What a Nanobody Needs to Hold a DUF5329 Domain

Let us open on the surface that the binder covers. On the target, a DUF5329 domain-containing protein, a helix, a strand edge and some neighbouring loops form one continuous patch. It is rich in positive charge, with a few greasy and aromatic side chains among the lysines and arginines. The binder is a nanobody, a single antibody domain that reaches out with three loops, CDR1, CDR2 and CDR3. Every structure here is modelled, and every verdict on binding comes from a computed prediction about the interface, not from a measurement.

Target sequence: MQKMILPALLLSVFTSAQAITPQADGEVQQLLSFVGKSQCTFIRSGSSYSAKEAQDHLSMKYGKAKDKISSSEDFINEVASKSYLTGKPYSVQCPKTSEQPAKNWLNTELKRLRGAQKS

Starting nanobody: EVQLVESGGGLVQAGGSLRLSCAASGRTFSIDVMGWFRQAPGKERTFVARIRMSDGITYYADSVKGRFTISRDNAKNTVYLQMNSLKPEDTAIYYCAAETDDWRLPEDIYWGQGTQVTVSS

Residues are numbered straight along each chain. On the target, the helix presents Asp56, His57, Met60, Lys61 and Lys64; the strand region gives Arg44, Ser45 and Tyr49; the loops add Ser83 to Thr86, Lys88 and Tyr90. The starting nanobody is the first parent, the design against which each change is judged.

Problem: Is the binder predicted to be worse than the parent after aspartate 32 to threonine and valine 33 to methionine in CDR1, with arginine 104 to glycine in CDR3?

Solution: Yes, it is predicted to bind worse, and the parent stays. In the parent, Val33 rests against target Leu85 and Thr86, while Arg104 forms a salt bridge with target Glu53. The model finds no dependable placement for the variant. Glycine has no side chain to pair with Glu53, which may contribute.

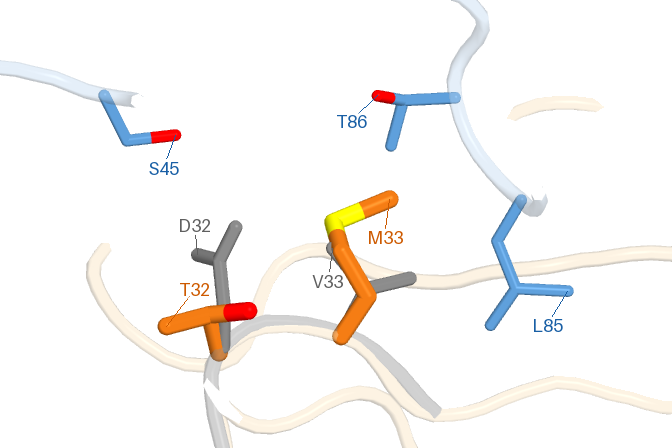
Valine 33 to methionine and aspartate 32 to threonine, old side chains gray and new ones orange, laid onto the earlier pose near target Ser45, Leu85 and Thr86 in blue. In every panel, a dashed line is a polar contact in that particular model; the description keeps to bonds found in a majority of the models.

Problem: Tell me what three CDR3 changes, alanine 97 to asparagine, threonine 100 to phenylalanine and arginine 104 to serine, do to predicted affinity for the target.

Solution: They lower it, and the parent stays. Ala97 only grazes target Leu85, Thr100 bonds through its backbone to target Arg44, and Arg104 again pairs with Glu53. The variant's placement is uncertain. Serine is short and uncharged, so losing that pairing is a plausible part of the cost.

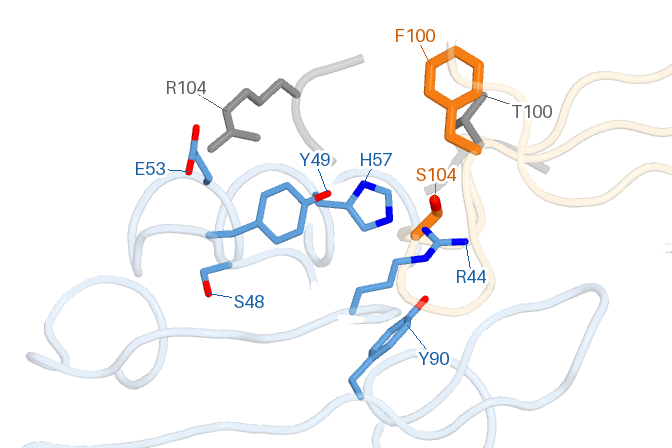
Arginine 104 to serine and threonine 100 to phenylalanine, laid onto the earlier pose near target Arg44, Tyr49, Glu53 and His57.

Problem: Say we engineer arginine 50 to serine in CDR2, with glutamate 99 to arginine and aspartate 101 to tyrosine in CDR3. Gain, loss, or no real change in predicted binding?

Solution: Loss, and a large one; the parent stays. Arg50 hydrogen-bonds to the backbone of target Leu85, Asp101 uses its own backbone to reach target Tyr49, and Glu99 forms a salt bridge with target Arg44. No trustworthy arrangement replaces these. Arginine at 99 would set like charges together, a likely contributor.

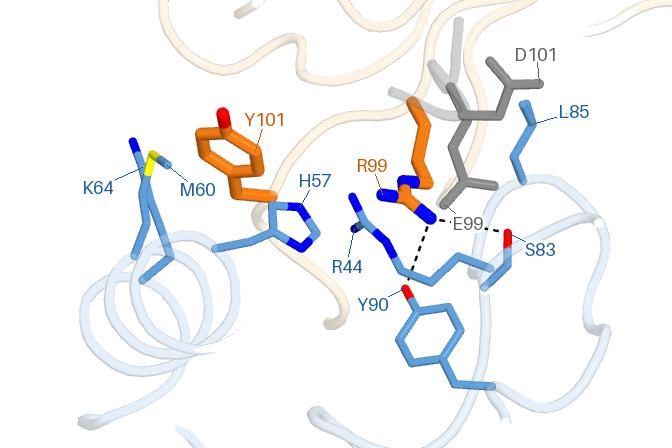
Glutamate 99 to arginine and aspartate 101 to tyrosine, near target Arg44, His57, Ser83 and Leu85.

Problem: Could you kindly advise me whether alanine 97 to glycine, arginine 104 to lysine and isoleucine 109 to leucine, all in CDR3, weaken or strengthen the predicted grip?

Solution: Neither; the predicted grip is essentially unchanged, and the parent is kept without these changes. Lys104 still pairs with target Glu53, and Leu109 still covers target Tyr84 and Leu85. Trp103 loses a hydrogen bond to target His57. Each newcomer resembles what it replaces, which probably explains the small effect.

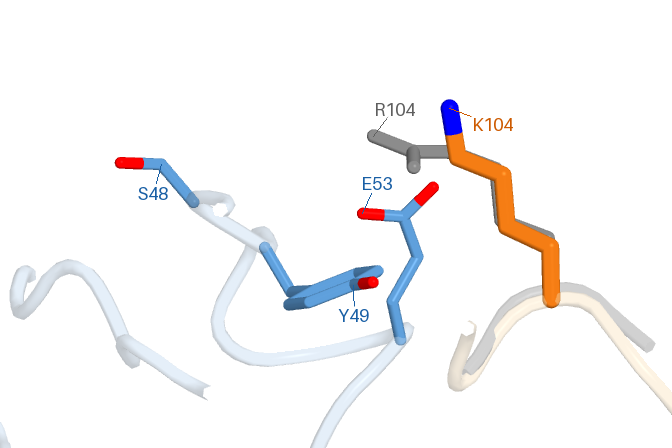
Arginine 104 to lysine, near target Ser48, Tyr49 and Glu53.

Problem: For predicted binding, is the variant with valine 33 to threonine in CDR1 and aspartate 108 to glutamate in CDR3 an upgrade or a downgrade?

Solution: An upgrade, and both changes enter the parent. Thr33 keeps Val33's contacts with target Leu85 and Thr86. Asp108 had bonded to target His57; Glu108 instead makes salt bridges with target Arg44 and Lys61 and hydrogen bonds to Tyr90 and the backbone of Tyr84. Glutamate carries the same charge on a longer side chain, which may help it reach them.

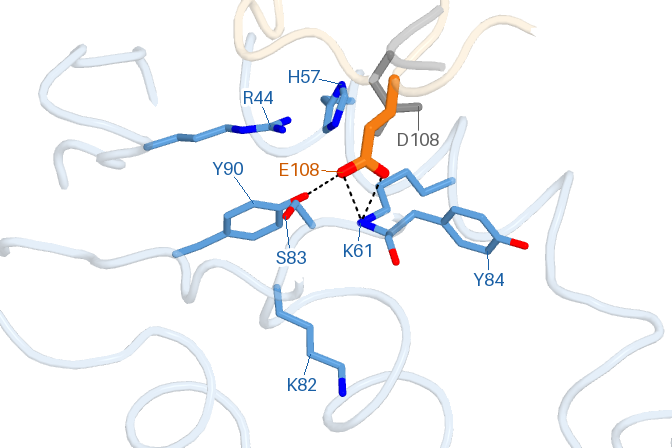
Aspartate 108 to glutamate, near target Arg44, His57, Lys61, Tyr84 and Tyr90.

Problem: What do arginine 50 to tyrosine in CDR2, and aspartate 101 to glutamine with isoleucine 109 to valine in CDR3, do to predicted binding?

Solution: They strengthen it, and all three are carried forward. The binder shifts on the target. Tyr50 now lies against Thr86 and Lys88, Gln101 touches Arg44 and Tyr49 and hydrogen-bonds to His57, and Val109 meets Leu85. Glu99 loses its salt bridge with Arg44. Tyrosine offers a broad ring without a positive charge beside Lys88, a plausible advantage, though the three changes cannot be separated.

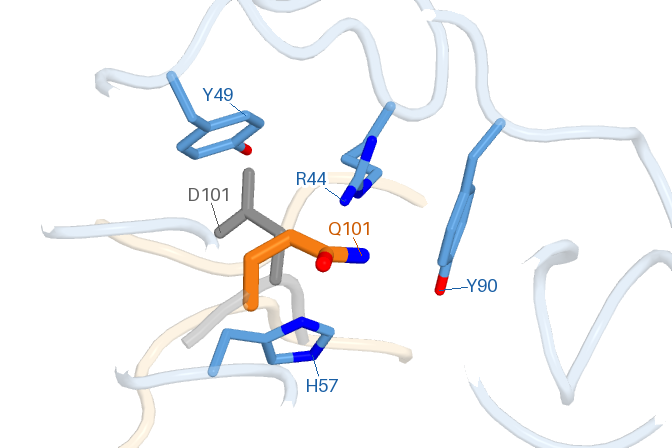
Aspartate 101 to glutamine, with the old binder laid onto the new pose, near target Arg44, Tyr49, His57 and Tyr90.

Problem: Is the binder predicted to be worse than the new parent after threonine 33 to asparagine in CDR1, serine 54 to asparagine in CDR2 and glutamate 99 to lysine in CDR3?

Solution: Yes, far worse, so the parent stays. Thr33 hydrogen-bonds to target Ser45, and Glu99 to Ser83 and the backbone of Tyr84; Ser54 makes only slight contact. The variant has no reliable placement. Lysine puts a positive charge on an already positive surface, a likely part of the trouble.

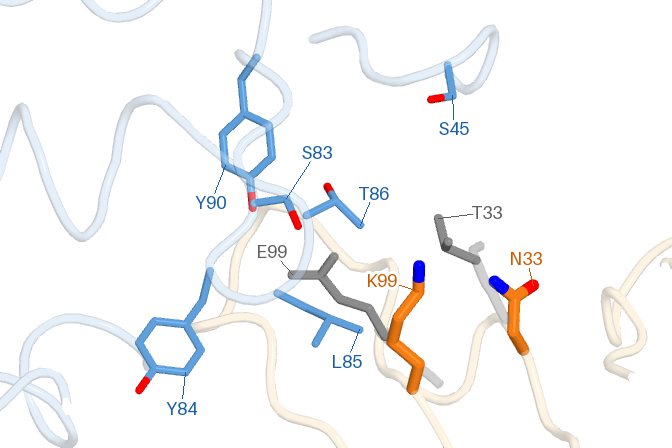
Glutamate 99 to lysine and threonine 33 to asparagine, near target Ser45, Ser83, Tyr84 and Leu85.

Problem: Tell me what tryptophan 103 to alanine, proline 106 to lysine and glutamate 107 to asparagine, all in CDR3, do to predicted affinity.

Solution: They raise it, and all three join the parent. Trp103 covered target Asp56 and His57; Ala103 touches only Asp56. Residue 106 keeps its backbone bond to target Lys64, while Asn107 gives up Glu107's salt bridge with that lysine. Ser54 gains a bond to the backbone of Ser45. These contacts do not clearly explain the gain.

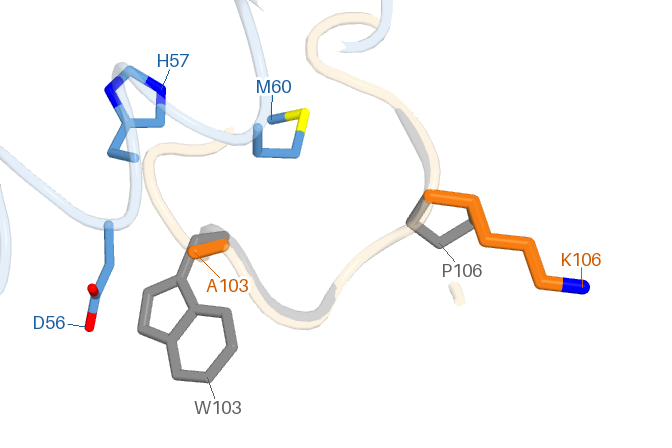
Tryptophan 103 to alanine and proline 106 to lysine, near target Asp56, His57 and Met60.

Problem: Say we engineer tyrosine 50 to arginine in CDR2, with alanine 103 to tryptophan and glutamate 108 to aspartate in CDR3. Gain, loss, or no real change in predicted binding?

Solution: Loss, a large one, and the parent stays. Tyr50 lies on target Thr86 and Lys88, Ala103 touches Asp56, and Glu108 bonds to His57 while covering Lys61 and Tyr84. None of this is dependably kept. Arginine beside Lys88 would bring like charges together, which may contribute.

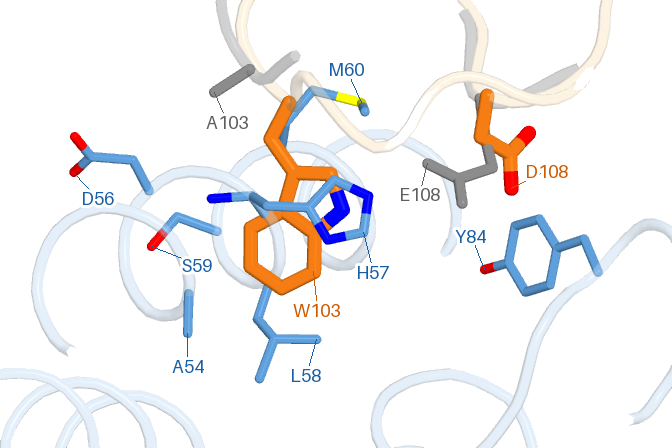
Alanine 103 to tryptophan and glutamate 108 to aspartate, laid onto the earlier pose near target Asp56, His57, Met60 and Tyr84.

Problem: Could you kindly advise me whether aspartate 32 to methionine in CDR1, with threonine 100 to glutamate and lysine 106 to phenylalanine in CDR3, weakens or strengthens the predicted grip?

Solution: It weakens it greatly, and the parent stays. Asp32 sits against target Ser45, Thr100 just meets His57, and Lys106 bonds through its backbone to Lys64. The variant cannot be placed with confidence, and the parent's modest contacts do not explain so large a loss.

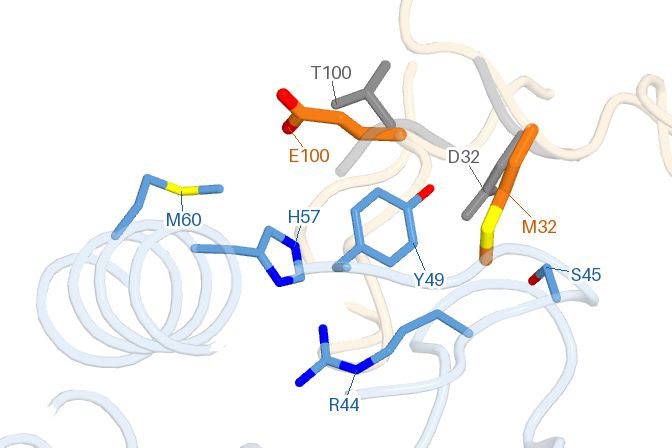
Threonine 100 to glutamate and aspartate 32 to methionine, laid onto the earlier pose near target Arg44, Ser45, Tyr49 and His57.

Problem: For predicted binding, is the variant with arginine 52 to lysine in CDR2 and alanine 97 to lysine in CDR3 an upgrade or a downgrade?

Solution: A steep downgrade; the parent stays. Arg52 lies against target Ser45 and Ala97 against Leu85, and neither contact can be confirmed in the variant. A long, charged lysine is a poor replacement for small alanine beside greasy Leu85, so position 97 is a reasonable suspect.

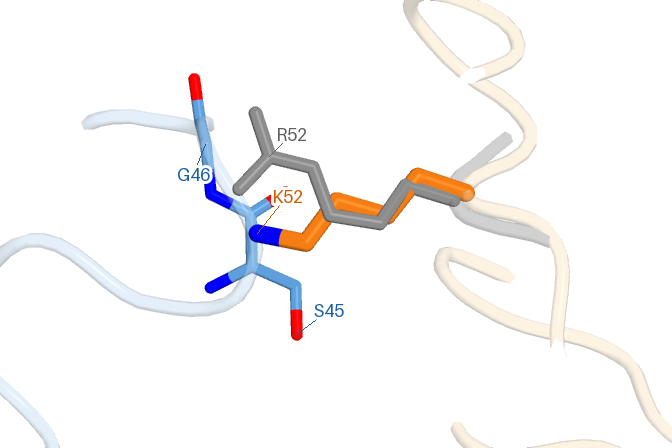
Arginine 52 to lysine, laid onto the earlier pose near target Ser45 and Gly46.

Problem: What do lysine 106 to proline and glutamate 108 to aspartate, both in CDR3, do to predicted binding?

Solution: They weaken it badly, and the parent stays. This time the placement is clear. Pro106 keeps the backbone bond to target Lys64, and Asp108 still touches Lys61 and Tyr84, but the hydrogen bond to His57 disappears, as does Ser54's bond to Ser45. Aspartate's shorter side chain may explain the lost His57 bond.

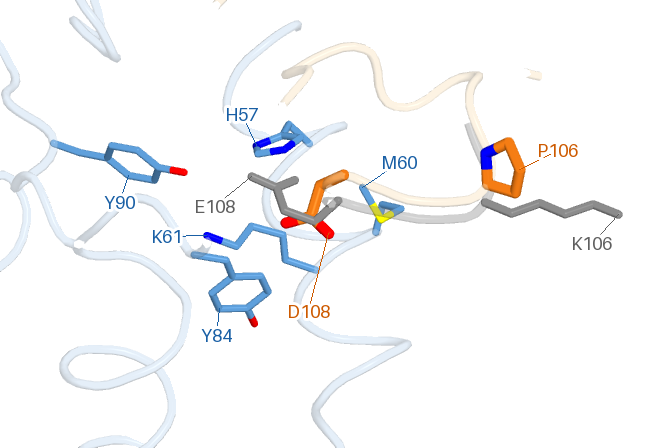
Glutamate 108 to aspartate and lysine 106 to proline, near target His57, Met60, Lys61 and Tyr84.

Problem: Is the binder predicted to be worse than the parent after glutamate 99 to leucine and glutamine 101 to arginine in CDR3?

Solution: Yes, far worse, and the parent stays. Glu99 bonds to target Ser83 and to the backbone of Tyr84 and Leu85; Gln101 bonds to Arg44 and His57. The variant has no settled placement. Leucine's side chain cannot form hydrogen bonds, a likely part of the loss.

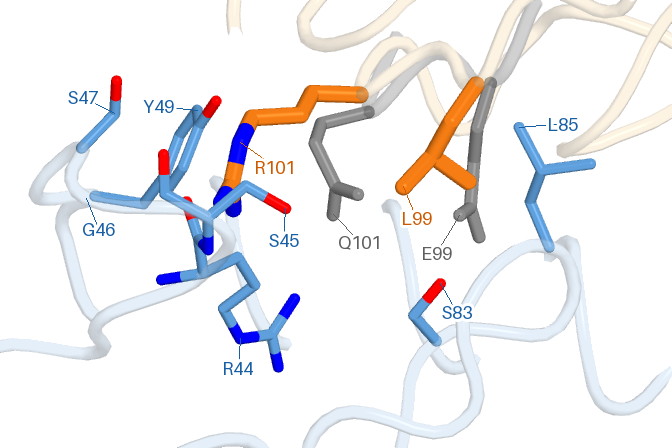
Glutamate 99 to leucine and glutamine 101 to arginine, laid onto the earlier pose near target Arg44, Tyr49, Ser83 and Leu85.

Problem: Tell me what tyrosine 59 to serine in CDR2, with alanine 97 to leucine and aspartate 102 to asparagine in CDR3, does to predicted affinity.

Solution: It lowers it sharply, and the parent stays. Tyr59 covers target Lys88, Ala97 meets Leu85, and Asp102 lightly touches His57. The variant's position is unresolved. Serine lacks the ring that lies over Lys88, which may matter, but the three changes are not separated.

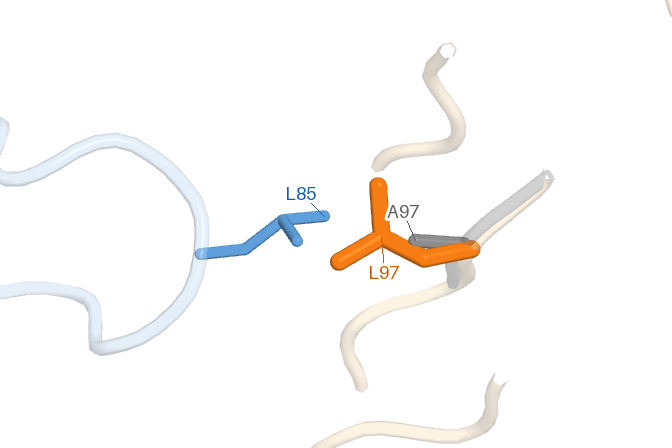
Alanine 97 to leucine, laid onto the earlier pose near target Leu85.

Problem: Say we engineer arginine 52 to asparagine in CDR2, with threonine 100 to valine and asparagine 107 to aspartate in CDR3. Gain, loss, or no real change in predicted binding?

Solution: Loss, and the parent stays. Asn52 still touches target Ser45, Val100 still grazes His57, and Asp107 even gains a salt bridge with Lys64. Tyr59, though, loses its contact with Lys88. The new salt bridge evidently does not rescue the design, and the contacts only partly explain why.

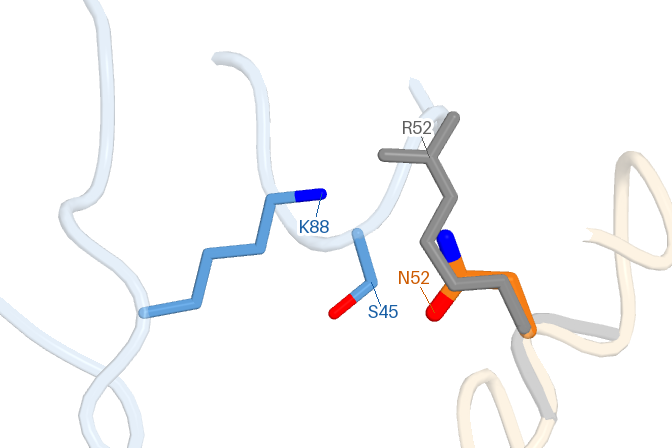
Arginine 52 to asparagine, with the old binder laid onto the new pose, near target Ser45 and Lys88.

Problem: Could you kindly advise me whether tyrosine 50 to arginine in CDR2 and glutamate 108 to aspartate in CDR3 weaken or strengthen the predicted grip?

Solution: They weaken it greatly, and the parent stays. The contacts at stake are Tyr50 with target Thr86 and Lys88, and Glu108 with His57, Lys61 and Tyr84. No firm placement emerges. The pair fails even with Ala103 left in place; arginine's charge near Lys88 again offers a plausible reason.

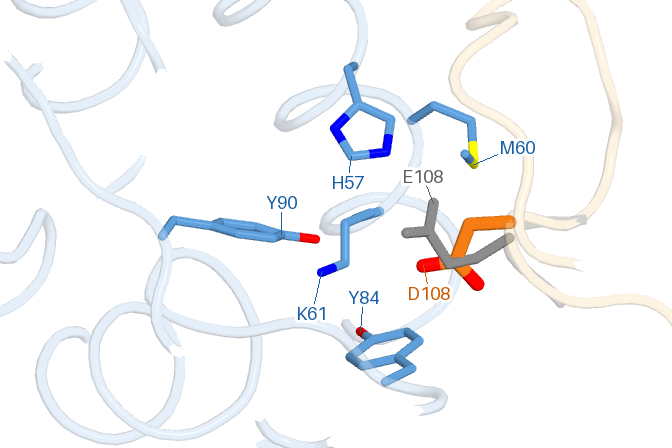
Glutamate 108 to aspartate, laid onto the earlier pose near target His57, Lys61, Tyr84 and Tyr90.

Problem: For predicted binding, is the variant with tyrosine 50 to histidine in CDR2, and aspartate 102 to glycine with asparagine 107 to arginine in CDR3, an upgrade or a downgrade?

Solution: A severe downgrade; the parent stays. Tyr50 covers target Thr86 and Lys88, Asp102 brushes His57, and Asn107 sits lightly by Met60 and Lys64. The variant's placement is not credible. Arginine at 107 would put like charges near Lys64, a possible contributor.

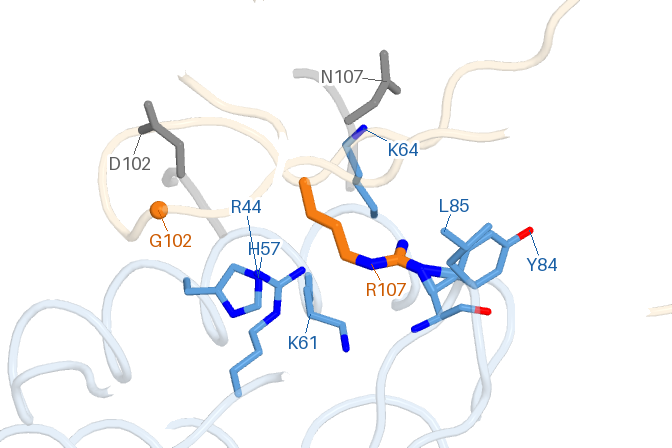
Asparagine 107 to arginine and aspartate 102 to glycine, near target Arg44, His57, Lys61 and Lys64.

Problem: What do lysine 106 to tyrosine and asparagine 107 to phenylalanine, neighbours in CDR3, do to predicted binding?

Solution: They weaken it severely, and the parent stays. Lys106 bonds through its backbone to target Lys64, and Asn107 makes light contact with Met60 and Lys64. The model cannot place the variant securely. Two bulky rings may fit poorly here, but the contacts do not prove it.

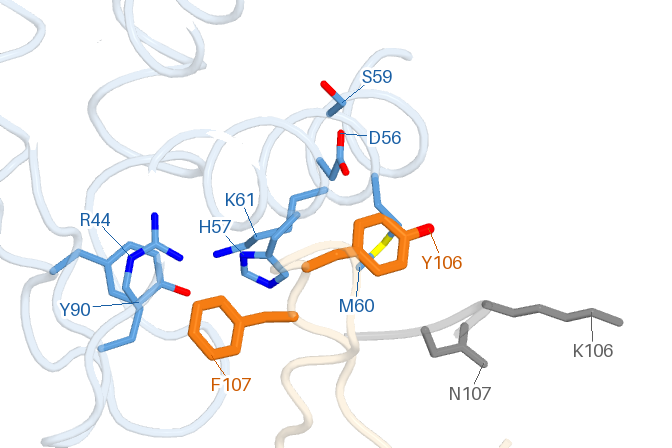
Lysine 106 to tyrosine and asparagine 107 to phenylalanine, laid onto the earlier pose near target Asp56, His57, Met60 and Lys61.

The overall best is therefore the parent formed when alanine 103, lysine 106 and asparagine 107 came in. It is predicted to bind far better than the starting nanobody.

Best design: EVQLVESGGGLVQAGGSLRLSCAASGRTFSIDTMGWFRQAPGKERTFVAYIRMSDGITYYADSVKGRFTISRDNAKNTVYLQMNSLKPEDTAIYYCAAETQDARLKNEVYWGQGTQVTVSS

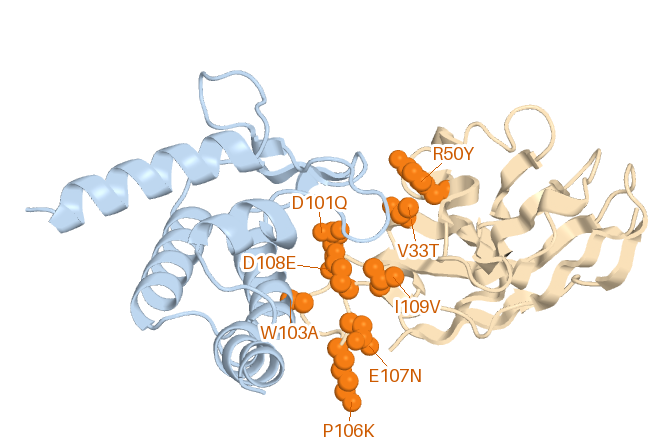
The whole final complex, target pale blue and binder pale orange, with side chains that differ from the start as orange spheres.

What, then, does this target want from a binder? The predictions favor a negative, hydrogen-bonding glutamate at 99, facing Ser83 to Leu85: arginine, lysine and leucine all appear in heavy losses. They favor glutamate over aspartate at 108, near His57 and Lys61, and tyrosine at 50 over arginine, serine or histidine, beside Thr86 and Lys88. Glutamine at 101 suits Arg44 and His57, while tyrosine and arginine there accompany large losses. Threonine suits 33, and a small residue suits 97: glycine is tolerated in company, but asparagine, lysine and leucine come with losses. Alanine at 103 and asparagine at 107 belong to the best design, though a lost salt bridge at 107 shows that more charge pairing is not always better. Avoid adding positive charge near Lys88 or Lys64, and be wary of bulky rings at 106 and 107. Since every trial combines changes, treat these as leanings, not as proven effects of single residues.